The binder covers a broad surface of the transcriptional regulator LsrR from Bacillota: the edges of a beta sheet, the helices and loops beside them, and a hydrophobic patch toward the N-terminus. It is a 90-residue minibinder. All structures and outcomes here are model predictions, untested by experiment.

Target sequence: MESLYDTNDARQAEWTKNVAGEVCTHFFDAEGKVVTPPFRDRIIAISLEDYMKIPVRIGVAGSLEKKDAIRAALKGGYVNVLITDLQTAKELL

Starting binder: SDEEIIRRLQSLARDGARVILLSPELSDDELLRIGIEAAEELAESRGVALREIRTPSGVVILSDGYMVPYINDRDESIDNLRDELRRRRS

This is the structural model for those sequences.
């Protein structure tokens, strides 16, 4: 029989397996598909629908640490302007 | 060429993307500052105001029709959510 702590930790770990990144509390996987975290209803934030209605959404990428998250954000359409440098741009591809 | 790299990035983006390549190589903080400055200049030219909104994920810059979101990687995302849920419980 699992304790509450063990069960909750396992469920949190399972939902995180495919997370590549997040903007404004909206999580996505490496292909830009939405990942719904546990306890989503406790988060006060702009809805994804309202976020996506903003015409210009600017992503900034200057380090390789975030390349996977930036790539996923591009694939999912979470940003539609990218400010970056040449070296980082090559790594995003 | 730079144009080919831009084209490939635009193809990678679901709906296309405007790509701005800066040289020399800059840190995320420097690029964010440049993005904010660009948003400020555009807002000033249109006579509109920018608003800064502090969120659990970072500072978001808003203008009429513009947003510069903070993009969190996997570990940042999970840590931020865990911290936010902990605050809500206390």

## Variant 1

Versus the starting design, changing isoleucine 20 to methionine and isoleucine 71 to serine leaves predicted binding about equal. Binder Met20 preserves the backbone hydrogen bonds to target Leu82 and Thr84. Ser71 gives up contact with target Val23, Ala69 and Ile70, and the pose shifts. The contacts do not explain why this is tolerated. The starting design is retained.

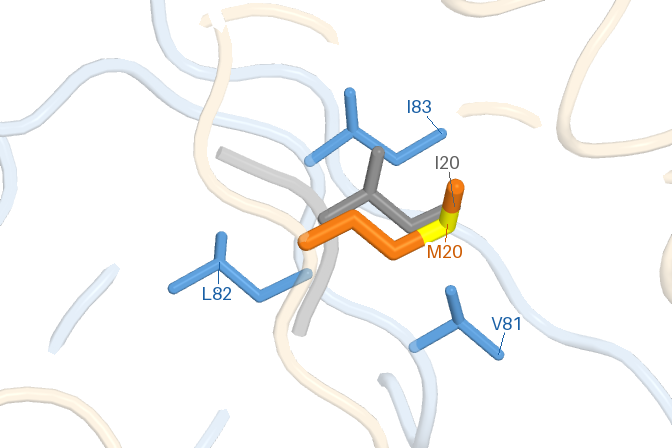
Isoleucine 20 to methionine near target Val81, Leu82 and Ile83, with the old side chain gray, the new one orange and target residues blue. In every panel, a dashed line is a polar contact in that particular model; the discussion ignores those that don't recur across predictions.

## Variant 2

As a result of mutating tyrosine 66 to leucine and isoleucine 71 to tyrosine, predicted affinity is neither gained nor lost. Neither new residue touches the target consistently, whereas binder Tyr66 lay against target Val56. Both original side chains seem replaceable in this pose, but the starting design stays.

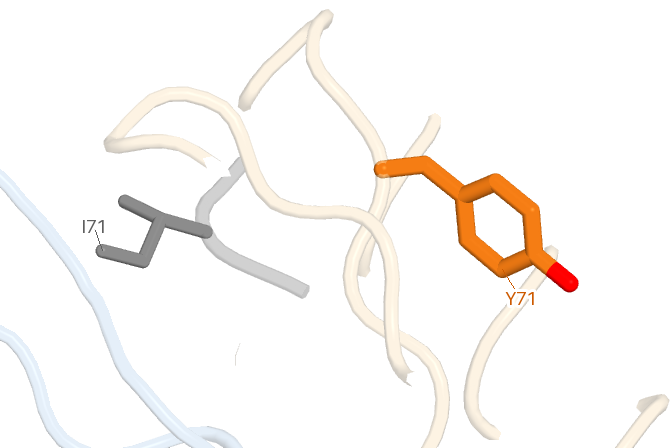
Isoleucine 71 to tyrosine, with the old binder superposed on the new pose and no target residue near enough to draw.

## Variant 3

Consider isoleucine 5 to valine with asparagine 80 to histidine. Relative to the starting design, predicted affinity is raised. In the binder's first helix, the shorter Val5 keeps target Lys90 and adds Leu86 and Ala89, suggesting a closer fit. In its third helix, His80 hydrogen-bonds to target Glu22, where asparagine had no stable partner. Either could help, and both are carried forward.

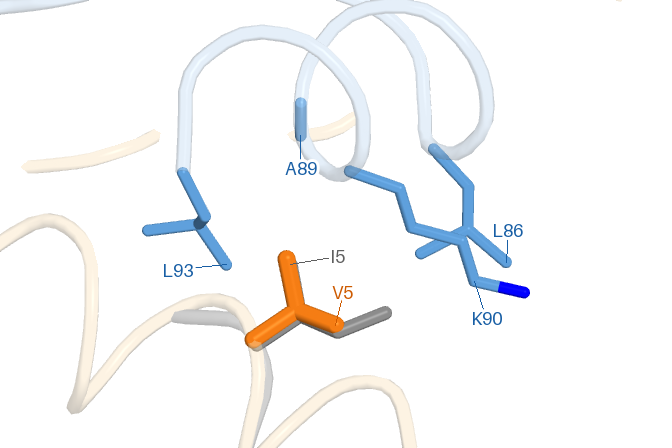
Isoleucine 5 to valine near target Leu86, Ala89, Lys90 and Leu93.

## Variant 4

If arginine 14 to alanine and methionine 67 to glutamine are introduced, binding is expected to weaken greatly, and no reliable pose emerges. Binder Arg14 had hydrogen-bonded to the backbone of target Leu74 and Gly76, while Met67 rested against target Tyr51, Ile54 and Arg57. Shortening one and making the other polar may loosen separate anchors.

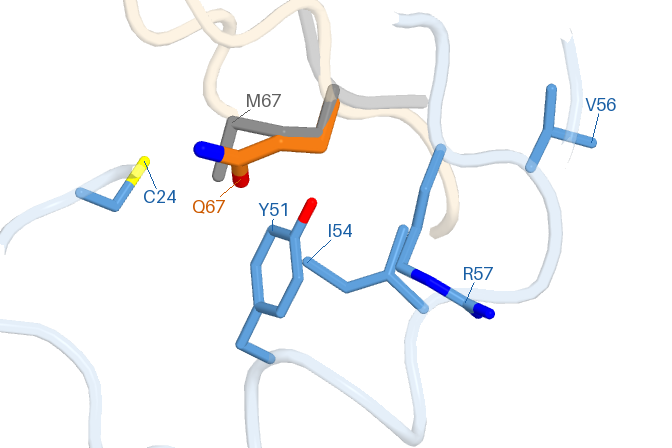
Methionine 67 to glutamine near target Cys24, Tyr51, Ile54, Val56 and Arg57.

## Variant 5

Versus the best design so far, a variant with arginine 14 to proline, leucine 81 to aspartate and arginine 86 to lysine is predicted to bind worse. Binder Pro14 lacks arginine's hydrogen bonds. Asp81 puts a charge in the hydrophobic patch, touching target Phe27 and Phe39 but losing Tyr5, Trp15, Pro37 and Ile43. Either is a plausible cause, while binder position 86 makes no lasting contact.

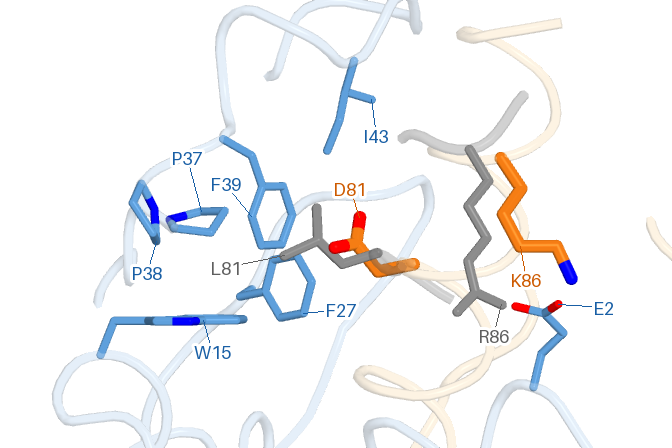
Leucine 81 to aspartate and arginine 86 to lysine, with target residues including Trp15, Phe27, Phe39 and Ile43.

## Variant 6

As a result of threonine 55 to valine and arginine 74 to lysine, predicted affinity is lost, and the pose becomes uncertain. Binder Thr55 had no regular target partner, but Arg74 hydrogen-bonded to both the side chain and backbone of target Thr16. Lysine keeps the charge yet may not reproduce that geometry, although valine could also disturb the binder's loop.

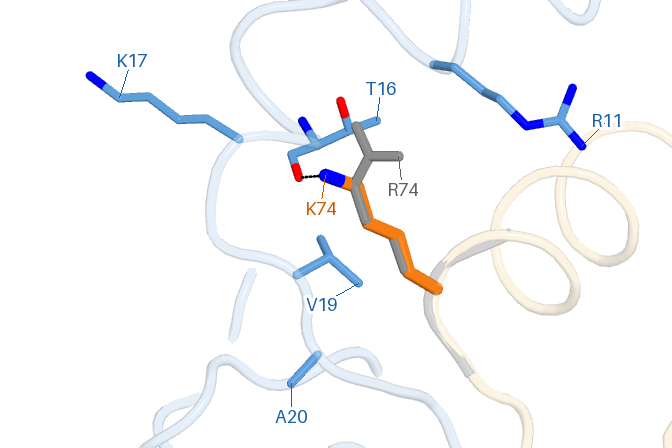
Arginine 74 to lysine near target Arg11, Thr16 and Val19.

## Variant 7

Consider leucine 9 to tyrosine, valine 60 to threonine and glutamate 76 to methionine. Predicted affinity is lowered, with no dependable pose. Tyrosine may be too bulky for leucine's place against target Ala89, Leu92 and Leu93, and methionine cannot keep the salt bridge to target Lys66. Binder Val60 had no consistent target contact.

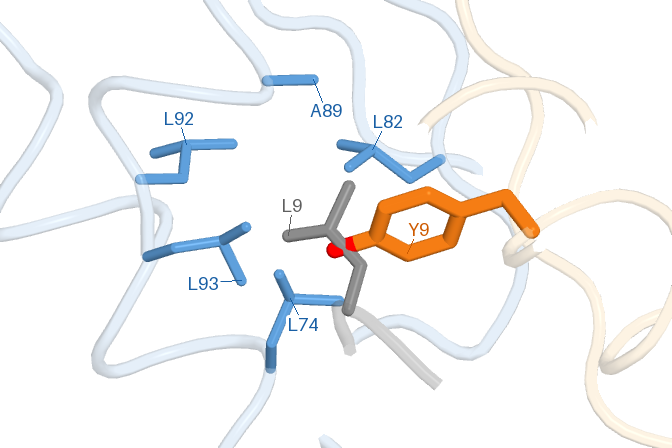
Leucine 9 to tyrosine, superposed on the earlier design's pose, near target Leu74, Leu82, Ala89, Leu92 and Leu93.

## Variant 8

If proline 69 to alanine and serine 77 to glycine are introduced, binding is expected to improve. Unlike proline, alanine has a backbone NH to donate, and binder Ala69 hydrogen-bonds to the backbone of target Ile58 and Val60, extending the strand pairing. This may outweigh Gly77 losing serine's hydrogen bond to target Glu22. Binder Asp28 also gains a salt bridge to target Lys66. Both mutations are kept.

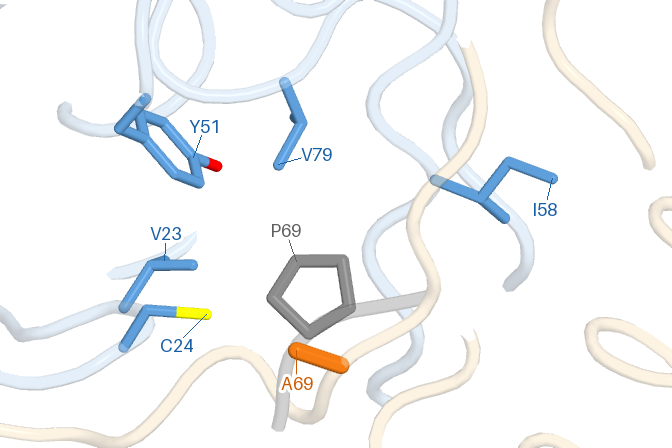
Proline 69 to alanine near target Val23, Tyr51, Ile58 and Val79.

## Variant 9

Versus the best design so far, aspartate 73 to threonine is predicted to bind worse. Either loop residue only grazes the target, but binder Asp28 loses its links to target Gly62 and Lys66, so the effect may be indirect.

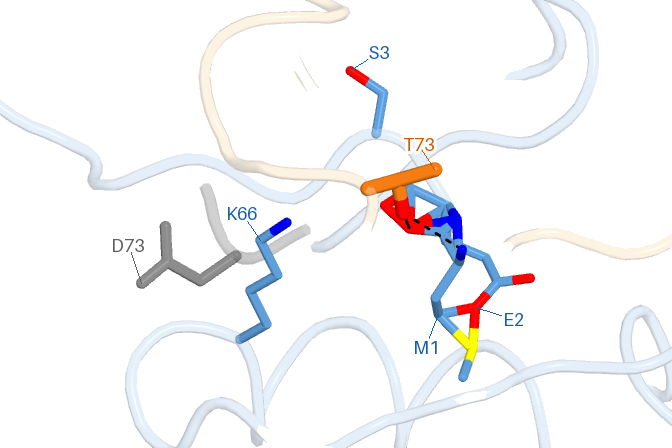
Aspartate 73 to threonine, with the old binder superposed on the new pose, near target Met1, Glu2, Ser3 and Lys66.

## Variant 10

As a result of alanine 13 to tryptophan, predicted affinity falls. The large ring adds target Arg71 and Lys75 to the existing Leu74 contact, but neighboring binder Arg14 loses its backbone hydrogen bond to target Leu74. The bulk probably displaces the binder's loop.

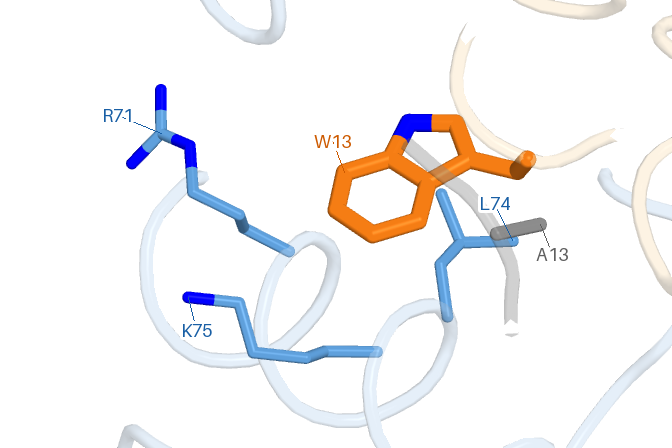
Alanine 13 to tryptophan near target Arg71, Leu74 and Lys75.

## Variant 11

Consider glycine 65 to alanine, aspartate 73 to threonine and arginine 88 to glutamine. Predicted affinity is raised, and all three are adopted. Binder Ala65 keeps the backbone bond to target Val56, Thr73 settles against target Lys66, and Gln88 touches target Ile43 but no longer Ile44. These modest changes do not clearly explain the gain. Since Thr73 was unfavorable alone, its effect either depends on context or is outweighed.

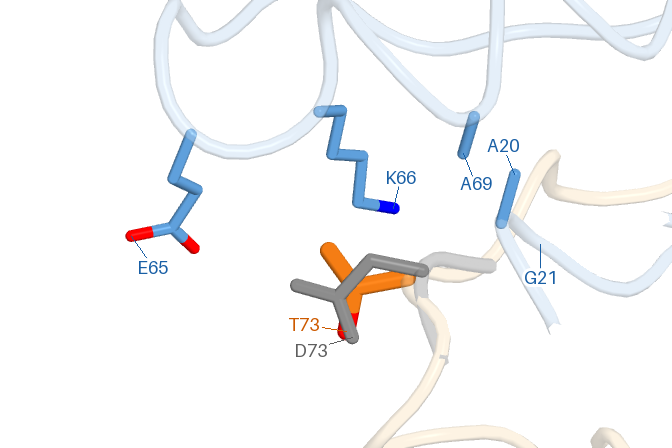
Aspartate 73 to threonine near target Ala20, Gly21, Glu65, Lys66 and Ala69.

## Variant 12

If proline 24 to leucine and tyrosine 66 to proline are introduced, binding is expected to weaken sharply. Binder Leu24 only brushes target Asp85, which proline rested against. Pro66 still touches target Val56, but adjacent binder Ala65 loses its backbone bond there. Leucine was tolerated at position 66, so proline may distort the strand, though the two mutations are not separated.

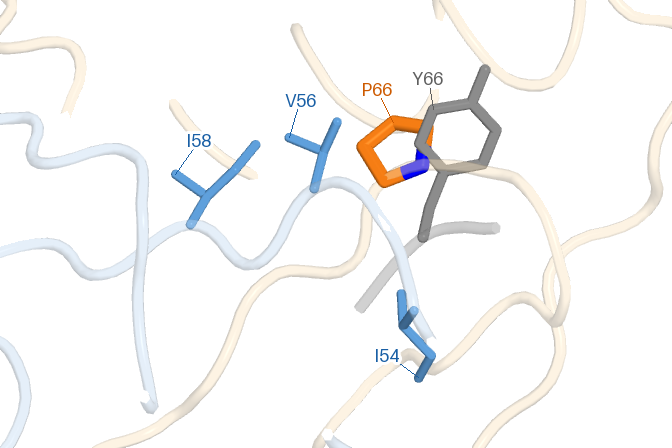
Tyrosine 66 to proline near target Ile54, Val56 and Ile58.

## Variant 13

Versus the best design so far, alanine 13 to isoleucine is predicted to bind worse. Contact with target Leu74 persists, but binder Arg14 again loses its backbone bond to that residue. As with tryptophan, the loop appears to lack room for a larger side chain.

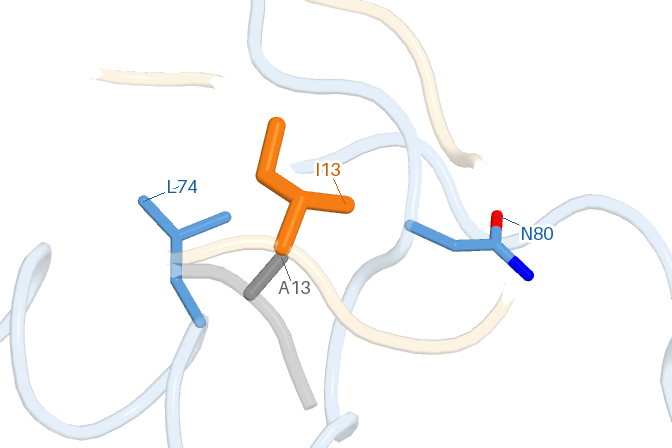
Alanine 13 to isoleucine near target Leu74 and Asn80.

## Variant 14

As a result of arginine 18 to isoleucine and glycine 77 to serine, much predicted affinity is lost. Binder Ile18 keeps the backbone bonds to target Asn80 and Leu82, and Ser77 hydrogen-bonds to target Glu22. Other contacts disappear, including binder Arg74's bond to target Arg11, but the local contacts do not explain so large a drop.

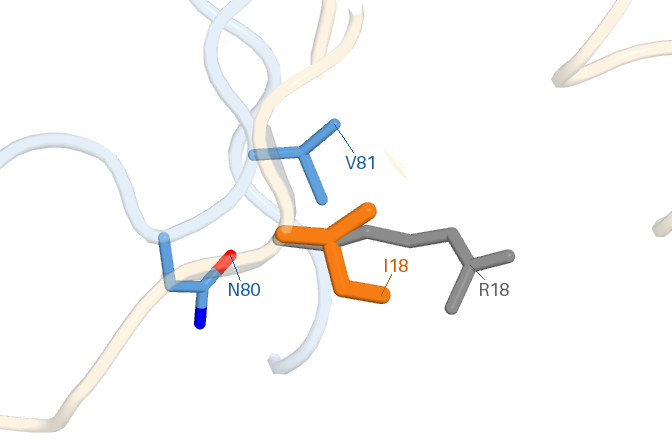
Arginine 18 to isoleucine near target Asn80 and Val81.

## Variant 15

Consider leucine 22 to glutamate. Predicted affinity is raised, and the mutation is carried forward. Binder Glu22 keeps the backbone bond to target Thr84 while giving up contact with Ile83, and binder Leu12 newly reaches target Arg71. No new salt bridge appears, and the reason for the gain is unclear.

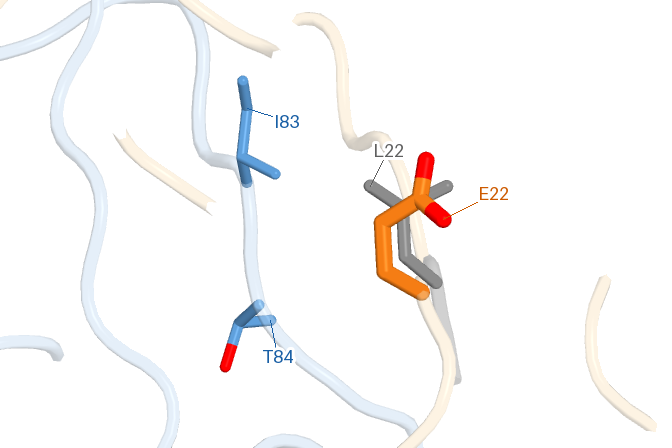
Leucine 22 to glutamate near target Ile83 and Thr84.

## Variant 16

If arginine 74 to isoleucine and glutamine 88 to leucine are introduced, binding is expected to weaken. Binder Ile74 reaches target Trp15 and Phe27 but forfeits the hydrogen bonds to target Arg11 and Thr16, while position 88 remains peripheral. Added hydrophobic contact apparently cannot replace those bonds.

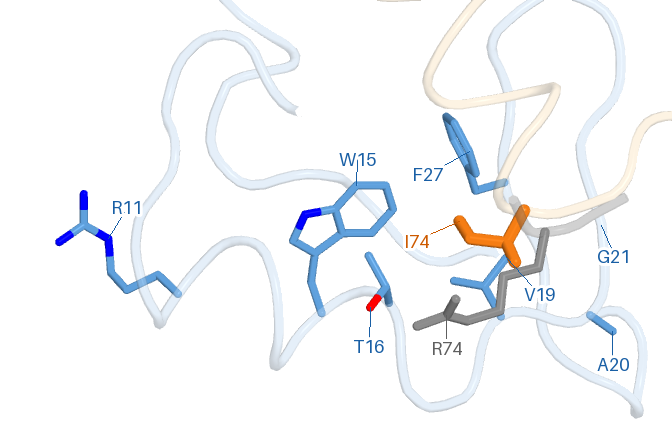
Arginine 74 to isoleucine near target Arg11, Trp15, Thr16, Val19 and Phe27.

## Variant 17

Versus the best design so far, alanine 17 to glutamate with leucine 32 to proline is predicted to bind far worse. Binder Glu17 still touches target Asn80, but Pro32 nearly loses leucine's contact with target Val60 and may disrupt the binder's second helix. Binder Leu12 and Ala13 also lose contacts, so Glu17, in the same loop as Ala13, may share responsibility.

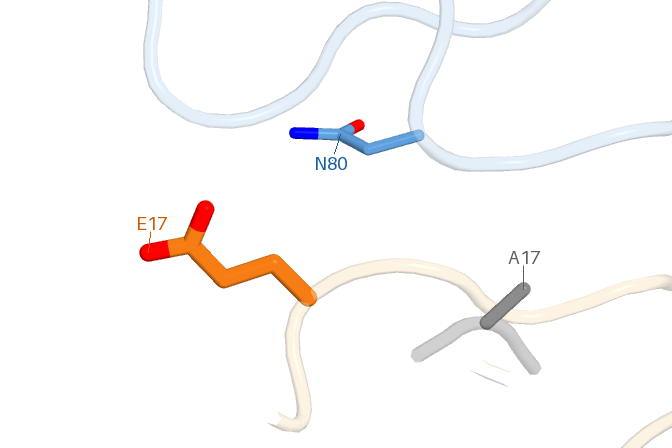
Alanine 17 to glutamate near target Asn80, with the old binder superposed on the new pose.

## Variant 18

As a result of glutamate 22 to proline and methionine 67 to glutamine, predicted affinity declines. Binder Pro22 touches target Ile83 but loses the backbone bond to Thr84, probably for want of an NH. Gln67 keeps its strand pairing but loses target Tyr51 and Arg57. Either loss could matter.

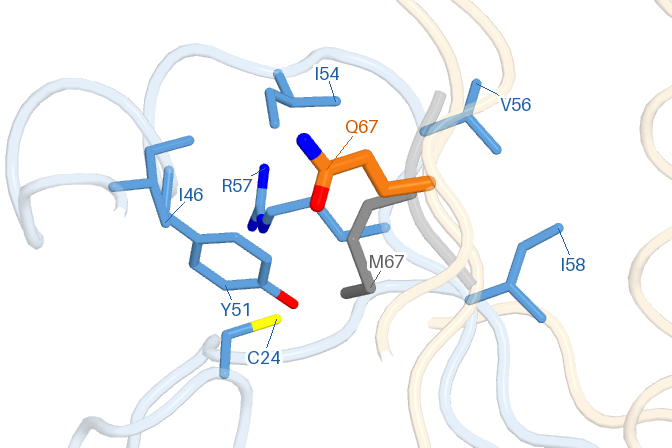
Methionine 67 to glutamine near target Tyr51, Ile54, Val56, Arg57 and Ile58.

## What the predictions favor

The best design overall is variant 15, which also inherits the mutations of variants 3, 8 and 11. It is predicted to bind far better than the starting design, with a confidently modelled interface.

Final binder: SDEEVIRRLQSLARDGARVILESPELSDDELLRIGIEAAEELAESRGVALREIRTPSGVVILSDAYMVAYINTRDEGIDHLRDELRRQRS

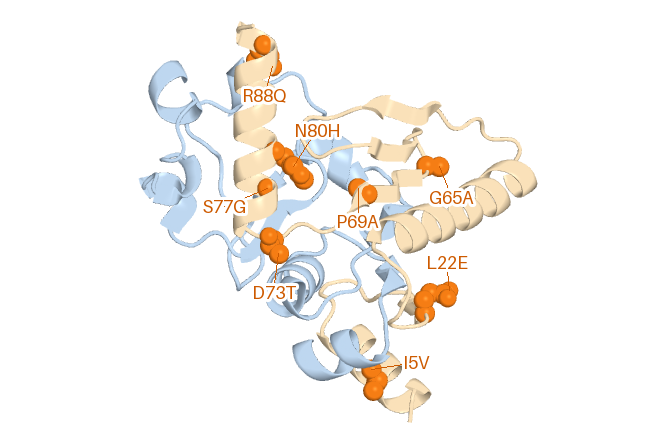
The final complex, with the target pale blue, the binder pale orange and side chains that differ from the start as orange spheres.

The predictions favor backbone pairing along both target strand edges: binder positions 18, 20 and 22 with target Asn80, Leu82 and Thr84, and binder positions 65, 67, 69 and 71 with target Val56, Ile58 and Val60. Proline appears best avoided at binder positions 22, 66 and 69, and in the helix at 32.

Around these strands, the favored binder has aliphatic side chains at 5 and 9 against the target's C-terminal helix, methionine at 67 against target Tyr51 and Ile54, and leucine at 81 in the patch around target Trp15 and Phe27. Arginines at binder positions 14 and 74 supply hydrogen bonds, Asp28 and Glu76 pair with target Lys66, and glutamate is preferred to leucine at binder position 22. Many of these preferences are inferred from combined mutations. The models disfavor bulk at binder position 13, and suggest avoiding charge at 81 or trading hydrogen bonds for extra hydrophobic contact.